# Nanobody design against an Acidobacteriota SH3 protein

The target is the ligand-binding protein SH3 from an Acidobacteriota bacterium.

Target sequence: MQTPHRKVRIKLEHRIEYPDPIRVEAGERVNVGREDADSPGWKWCKAADGREGWVPVELLSGEGAEATVLQDYSARELEVRPGEEVIVEEARHDWLLVRNGEGKRGWIPAWNTEPL

Starting nanobody, numbered sequentially along the chain: QVQLQESGGGLVQPGGSLRLSCIASGRTFSIVSMGWFRQVPGKERTFVSGISWGSGSTYYVNSVKGRFTISRDRAKNTVYLQMNSLKPEDTAVYYCAATLSGSLLIYWGQGTQVTVSS

Here is the predicted structure of the unmutated complex.
């Protein structure tokens, strides 16, 4: 049985107030910092261009204060409003990477969504 | 960072009411939404209700619609869950959750037990 990328409906709005979070390509080196004990699975990273943000730990290779990023990644979030339908491209640590009808991609909390 | 502290749980008879509170402290100006989840031992935490911090728009899962009311007091950085017409099926640990702008994290409280039994 084939399972296409699933659509979900937005039930709660999500707004963005952090406009320039980390964006990296596979193979880039990043400085690795803190982990939040209340939300394991993310590490605060800084890219060479000075952008910072949370990166899923499974996308980081290496130990200590630096790591290589294992795939293209952006911490960009997406603004969404109730009633919108979006396509889920990835799910990581209670967040969904989604694409809207305008082709924009970004992270939203999974709990802002409901199945169709 | 935000810290969340729940209160208001307890033991109640079927048909009874409880009001849960969750106060947020820390970097509370960045809160975008807050909500309530619940967990029965051995099962995954499940969504109950949420509220958008700015607009006040609310959402409820079908099993609690008409019985539970979520509300917020932004001045006190507090979200509430008024639970009426409680059923044994509502027995769970209830967790407060918050999402902040610019954070790919969900913040969780420690939980408060709600027990509905005769």
């Amino acid at each position: 049985m084939q399972t296409p990328h699933r659509k979900v409906r937005i039930k709660l709005e999500h707004r963005i107030e952090y406009p320039d979070p980390i964006r990296v390509e596979a193979g880039e080196r990043v400085n690795v910092g803190r982990e939040d004990a209340d939300s394991p699975g993310w590490k605060w990273c800084k890219a060479a261009d000075g952008r910072e943000g949370w990166v899923p730990v499974e996308l980081l290779s290496g130990e200590g204060a630096e790591a290589t990023v294992l795939q293209d990644y952006s911490a960009r979030e997406l603004e969404v409003r109730p009633g919108e339908e979006v396509i889920v491209e990835e799910a990581r640590h209670d967040w969904l990477l989604v694409r809207n009808g305008e082709g924009k991609r970004g992270w939203i909390p999974a709990w802002n969504t409901e199945p169709l | 960072q935000v810290q969340l502290q729940e209160s208001g749980g307890g033991l109640v008879q079927p048909g009874g009411s409880l009001r849960l509170s969750c106060i947020a402290s820390g970097r509370t100006f960045s809160i975008v939404s807050m909500g309530w989840f619940r967990q029965v031992p051995g099962k995954e935490r499940t969504f109950v209700s949420g509220i958008s911090w700015g607009s006040g728009s609310t959402y409820y899962v079908n099993s609690v619609k008409g019985r539970f009311t979520i509300s917020r007091d932004r001045a006190k950085n507090t979200v509430y869950l008024q639970m009426n017409s409680l059923k044994p099926e509502d027995t769970a640990v209830y967790y407060c959750a918050a999402t902040l702008s610019g954070s790919l994290l969900i913040y969780w409280g420690q939980g408060t037990q709600v027990t509905v039994s005769s």

All structures and outcomes here were predicted by computation, not measured.

## CDR2 and CDR1 near target L12 and W111

Trial 1 made Y59->E in CDR2, and the predicted effect was negative. The tyrosine had rested against target K11, L12 and E114, hydrogen-bonding to E114. Glutamate kept the K11 and L12 contacts but replaced that bond with a like-charge pairing, which probably explains the decline.

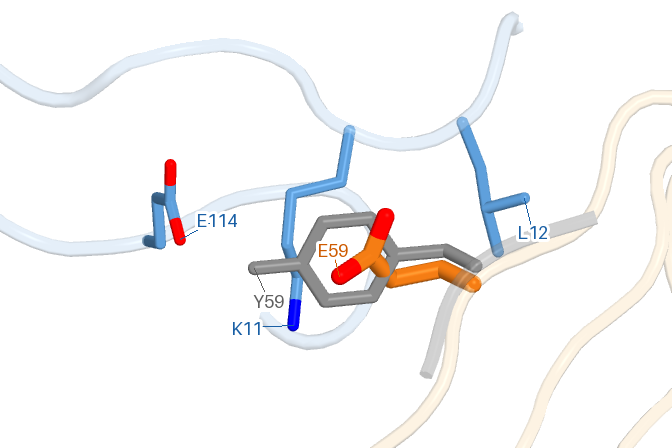
Y59->E beside target K11, L12 and E114, with the old side chain in gray, the new one in orange and target residues in blue. Each close-up shows one of several predicted models, with close polar atoms joined by dashes; the text counts only contacts that most of the models share.

In trial 2, T58->M made no appreciable difference to the prediction. This CDR2 threonine only grazed target L12, and methionine found no lasting contact.

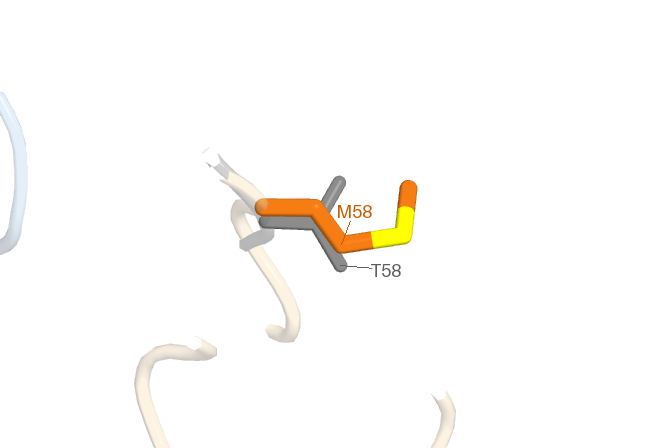
T58->M, with no target residue near enough to be drawn.

S33->G, in trial 3, was also neutral. The CDR1 serine lay at the fringe of target W111 and N112, and glycine still brushed W111. In CDR3, L105 lost target D36 and I106 lost its backbone hydrogen bond to target S39, at no evident cost.

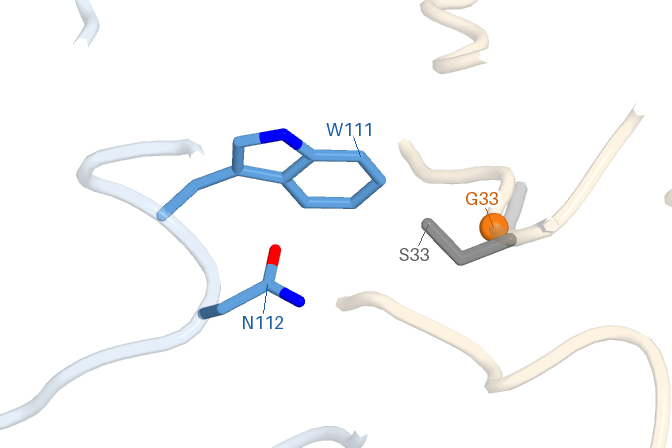
S33->G near target W111 and N112.

## The loops facing the target's tryptophans and L12

Trial 4 combined S33->E, S55->A and L104->N, with a negative predicted effect. E33 gained hydrogen bonds to target H14 and N112, while A55, like the serine, hardly reached target E13. In CDR3, L104 had nestled among target W42, A75, E77, W95 and W107. Asparagine kept W42 and W95, adding a backbone hydrogen bond to the latter, but lost the rest. A polar group in this largely aromatic pocket was a plausible liability, though the trial did not isolate it.

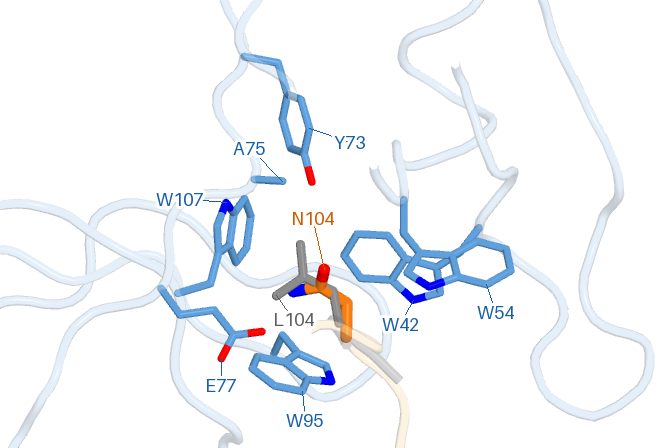
L104->N among target W42, W54, Y73, A75, E77, W95 and W107.

The predicted effect of G50->E in trial 5 was strongly negative. This CDR2 glycine lay just within reach of target L12 and W111, and the variant could not be placed reliably on the target. A charged side chain may not fit so close to those hydrophobic residues.

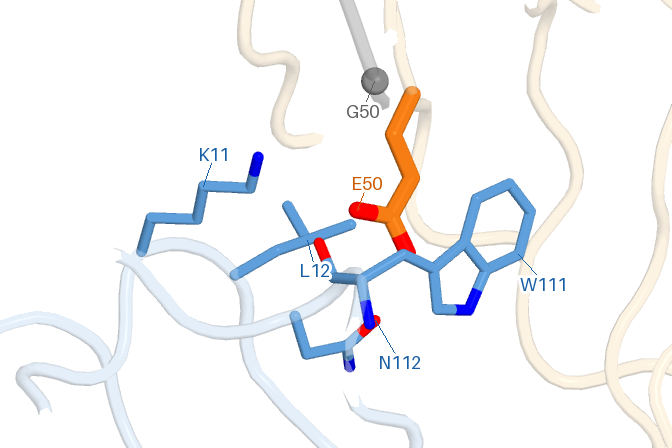
G50->E with target K11, L12, W111 and N112.

Trial 6 brought together S33->Q, G102->T and I106->P, and the predicted effect was sharply negative, leaving no dependable model of the complex. S33 had made only marginal contact, as had G102 near target Y18 and E77. I106 had leaned on target D94 and W95 and hydrogen-bonded through its backbone to target S39. Proline restricts the backbone and lacks an amide hydrogen, so it may have disturbed CDR3, but either other mutation could have contributed.

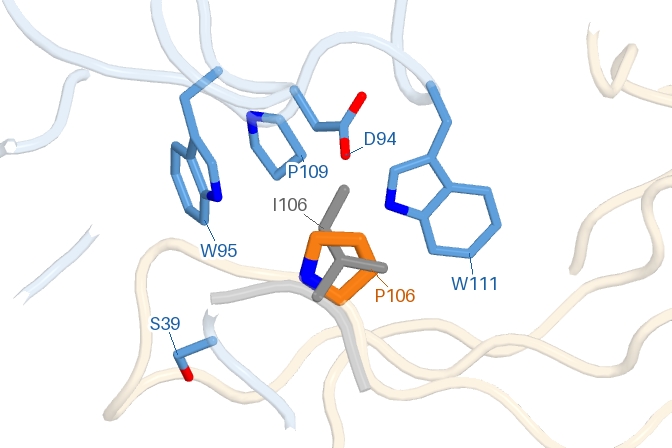
I106->P with target S39, D94, W95, P109 and W111.

With I51->E in trial 7, the prediction stayed about level. Both side chains only skimmed target L12. Framework F47 gained contact with L12 and binder S55 formed a backbone hydrogen bond to target E13, without a net benefit. The starting nanobody remained the baseline.

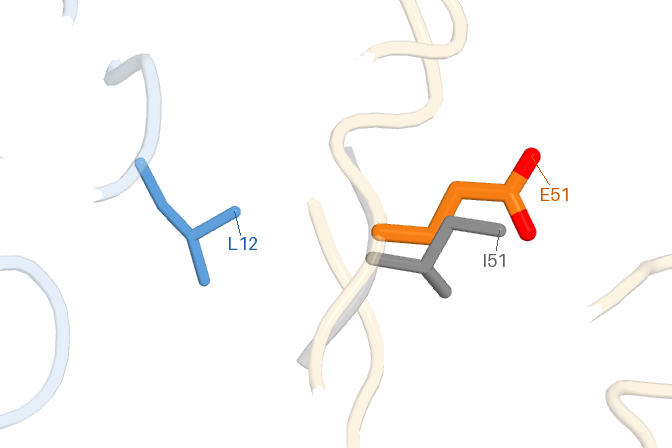
I51->E near target L12.

## CDR2 along target E13, and CDR3 beside W54

Trial 8 introduced S55->D, Y59->N and L105->M, and the predicted effect was positive. D55 settled against target E13 and made a backbone hydrogen bond to it, despite their like charges. N59 still touched target K11 and L12, but exchanged the E114 contact for hydrogen bonds to the backbone of target W111 and T113. M105 kept leucine's contacts with target S39, W42 and W54, losing D36.

Hydrogen bonds also appeared from binder S33 to target W111, and from binder S52 and S57 to target E13. This richer polar network may account for the gain, although no single mutation could be credited. All three were carried into the new baseline.

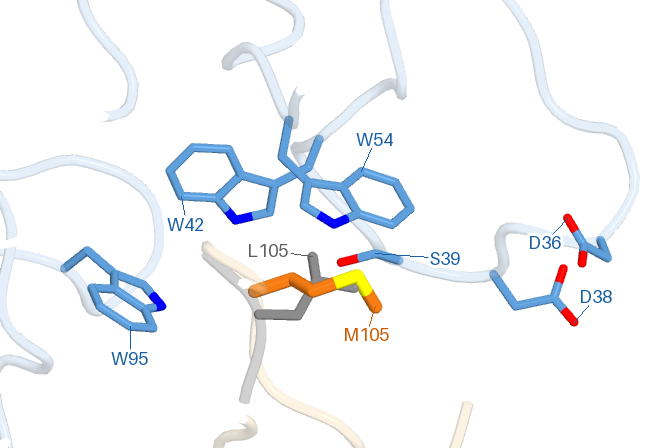
L105->M with target D36, D38, S39, W42, W54 and W95.

S57->R had a negative predicted effect in trial 9. The serine had hydrogen-bonded to the backbone of target E13, whereas arginine lay against target P82. Binder S52 and D55 lost their hydrogen bonds to E13 too. A positive charge might seem suited to a nearby glutamate, but the small hydroxyl apparently held this part of CDR2 in place better.

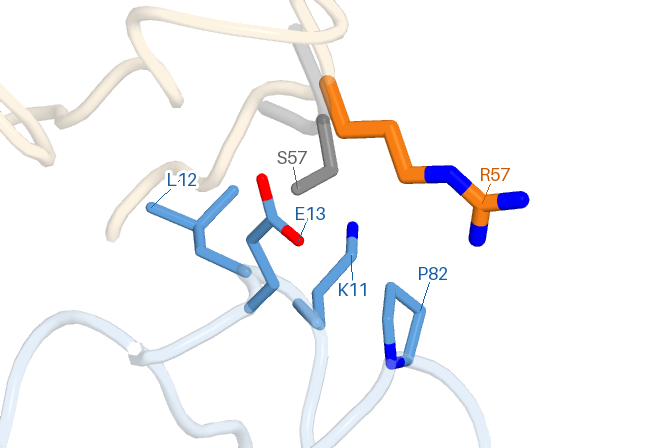
S57->R with target K11, L12, E13 and P82.

Trial 10 paired the reversions N59->Y and M105->L with S103->Y, and the predicted effect came out negative. Y59 recovered target E114 at the expense of asparagine's bonds to the target backbone. Y103 traded serine's backbone hydrogen bond to target E77 for one to target W54, and L105 lost contact with W54. The hydrogen bonds from binder S33 and S52 also disappeared. The result fitted a preference for N59 or M105, but Y103 could equally have been responsible.

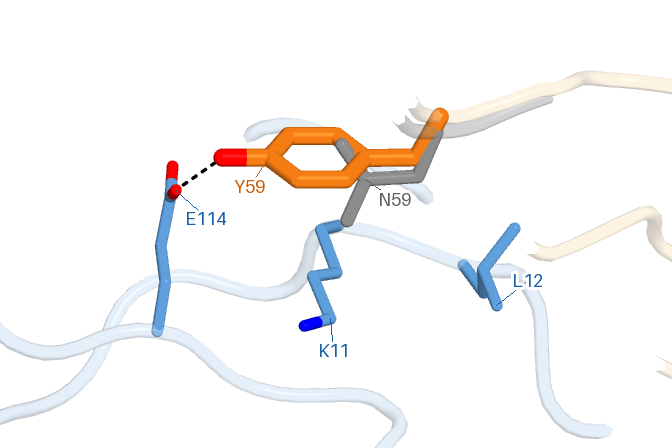
N59->Y beside target K11, L12 and E114, with the old binder laid onto the new pose.

For S57->P in trial 11, the predicted effect was strongly negative. Like arginine, proline touched target P82 and lost the bond to the backbone of target E13. Binder D55 again came away from E13, while S52 switched to its backbone. Both replacements pointed to a need for serine's hydrogen bond, and proline's rigidity may have added to the cost.

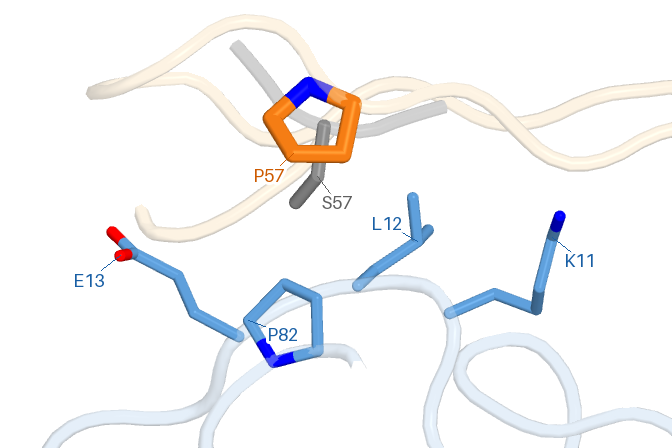
S57->P with target K11, L12, E13 and P82.

## The aromatic pocket and target H14

Trial 12 tested L104->A alone, giving a negative predicted effect. Alanine retained its contact and backbone hydrogen bond with target W42 but no longer reached A75, E77, W95 or W107. Binder M105 also slipped off W42. Together with the asparagine variant, this suggested that the pocket needed leucine's hydrophobic bulk.

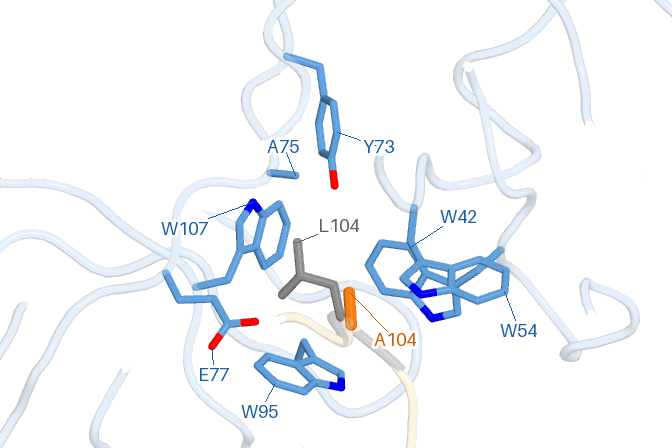
L104->A among target W42, W54, Y73, A75, E77, W95 and W107.

In trial 13, V32->N produced a positive predicted effect. In the baseline, this CDR1 valine simply rested on target H14. Asparagine hydrogen-bonded to H14 and to the backbone of target R15, so its amide seemed a better match for this polar loop. The mutation joined the baseline.

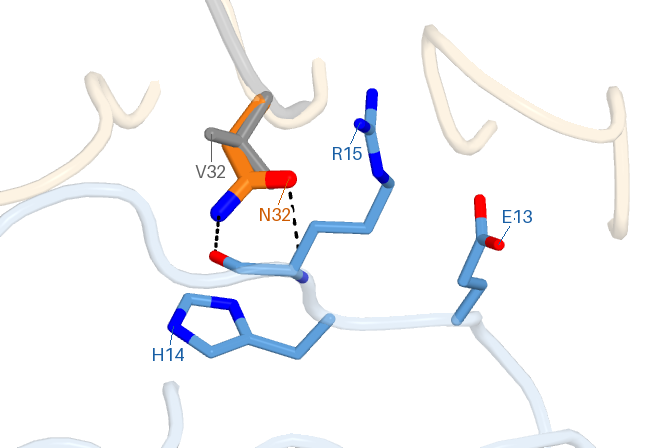
V32->N beside target E13, H14 and R15.

## Around target W111 and E13

S52->K, N59->T and A97->Y made up trial 14, whose predicted effect was heavily negative. No trustworthy binding pose emerged. In the baseline, S52 sat against target E13, N59 bonded to the backbone of target W111 and T113, and A97 in CDR3 touched W111. Lysine and tyrosine may have crowded those sites, and threonine may have been too short for asparagine's bonds, but these possibilities could not be separated.

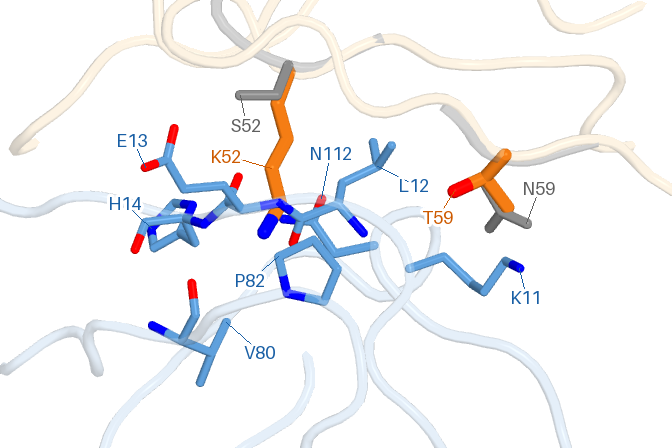
N59->T and S52->K laid onto the earlier design's pose, with target K11, L12, E13, H14, V80, P82 and N112.

Trial 15 applied S33->M, S101->K and M105->F, for a large negative predicted effect. M33 gave up serine's hydrogen bond to target W111 while spreading across target L12, P109, W111 and N112. K101 touched target E17, as serine had, and F105 added target D38 to S39 and W54. Binder T99 lost target W95 and P109. The extra bulk may have displaced CDR3, though the contacts did not clearly explain so large a drop.

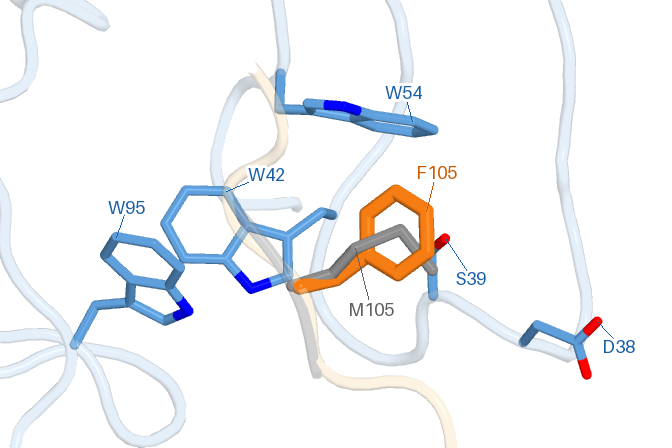
M105->F with target D38, S39, W42, W54 and W95.

The predicted effect of D55->L in trial 16 was negligible, and the baseline kept aspartate. Leucine preserved the contact and backbone hydrogen bond with target E13, removed the like-charge pairing and reached target P82. Binder G54 gained a bond to E13, and S57 shifted its bond from E13's backbone to its side chain. Position 55 thus seemed to act mainly through its backbone.

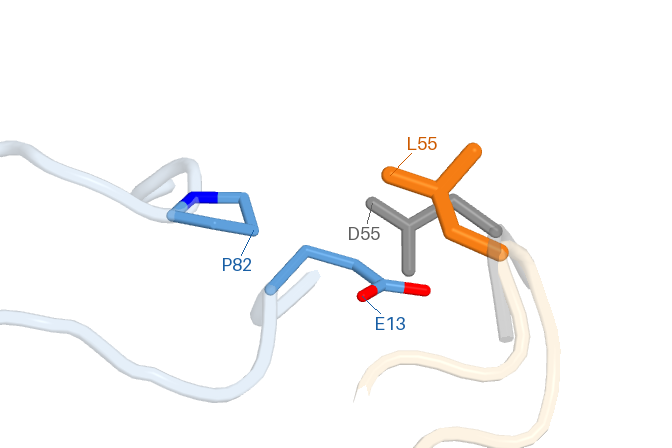
D55->L beside target E13 and P82.

## The resulting design and the target's preferences

The best design came from trial 13 and carried V32->N, S55->D, Y59->N and L105->M. Its interface was confidently modelled, and it was predicted to be far better than the start.

Final sequence: QVQLQESGGGLVQPGGSLRLSCIASGRTFSINSMGWFRQVPGKERTFVSGISWGDGSTNYVNSVKGRFTISRDRAKNTVYLQMNSLKPEDTAVYYCAATLSGSLMIYWGQGTQVTVSS

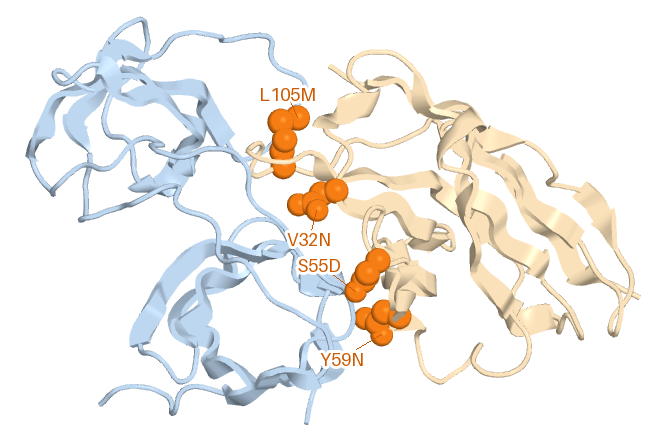
The final complex, with the target in pale blue, the binder in pale orange and side chains that differ from the start as orange spheres.

The predictions favored a hydrophobic anchor supported by compact hydrogen-bonding residues. Binder L104 filled the pocket formed by target W42, A75, E77, W95 and W107, with M105 alongside on target W54. Binder S33, F37, F47, A97 and T99 surrounded target W111. The clearest polar preferences were asparagine at binder position 32, facing target H14 and R15, and serine at 57, facing target E13. N59 suited the backbone of target W111 and T113, although it was only introduced alongside other mutations. Binder positions 51, 55 and 58 tolerated substitution.

The predictions argued against shrinking L104, replacing S57 with arginine or proline, and putting glutamate at binder position 50 or 59. With less certainty, because the mutations came in groups, they also disfavored a polar residue at 104, proline at 106 and larger side chains at 33, 52 and 97.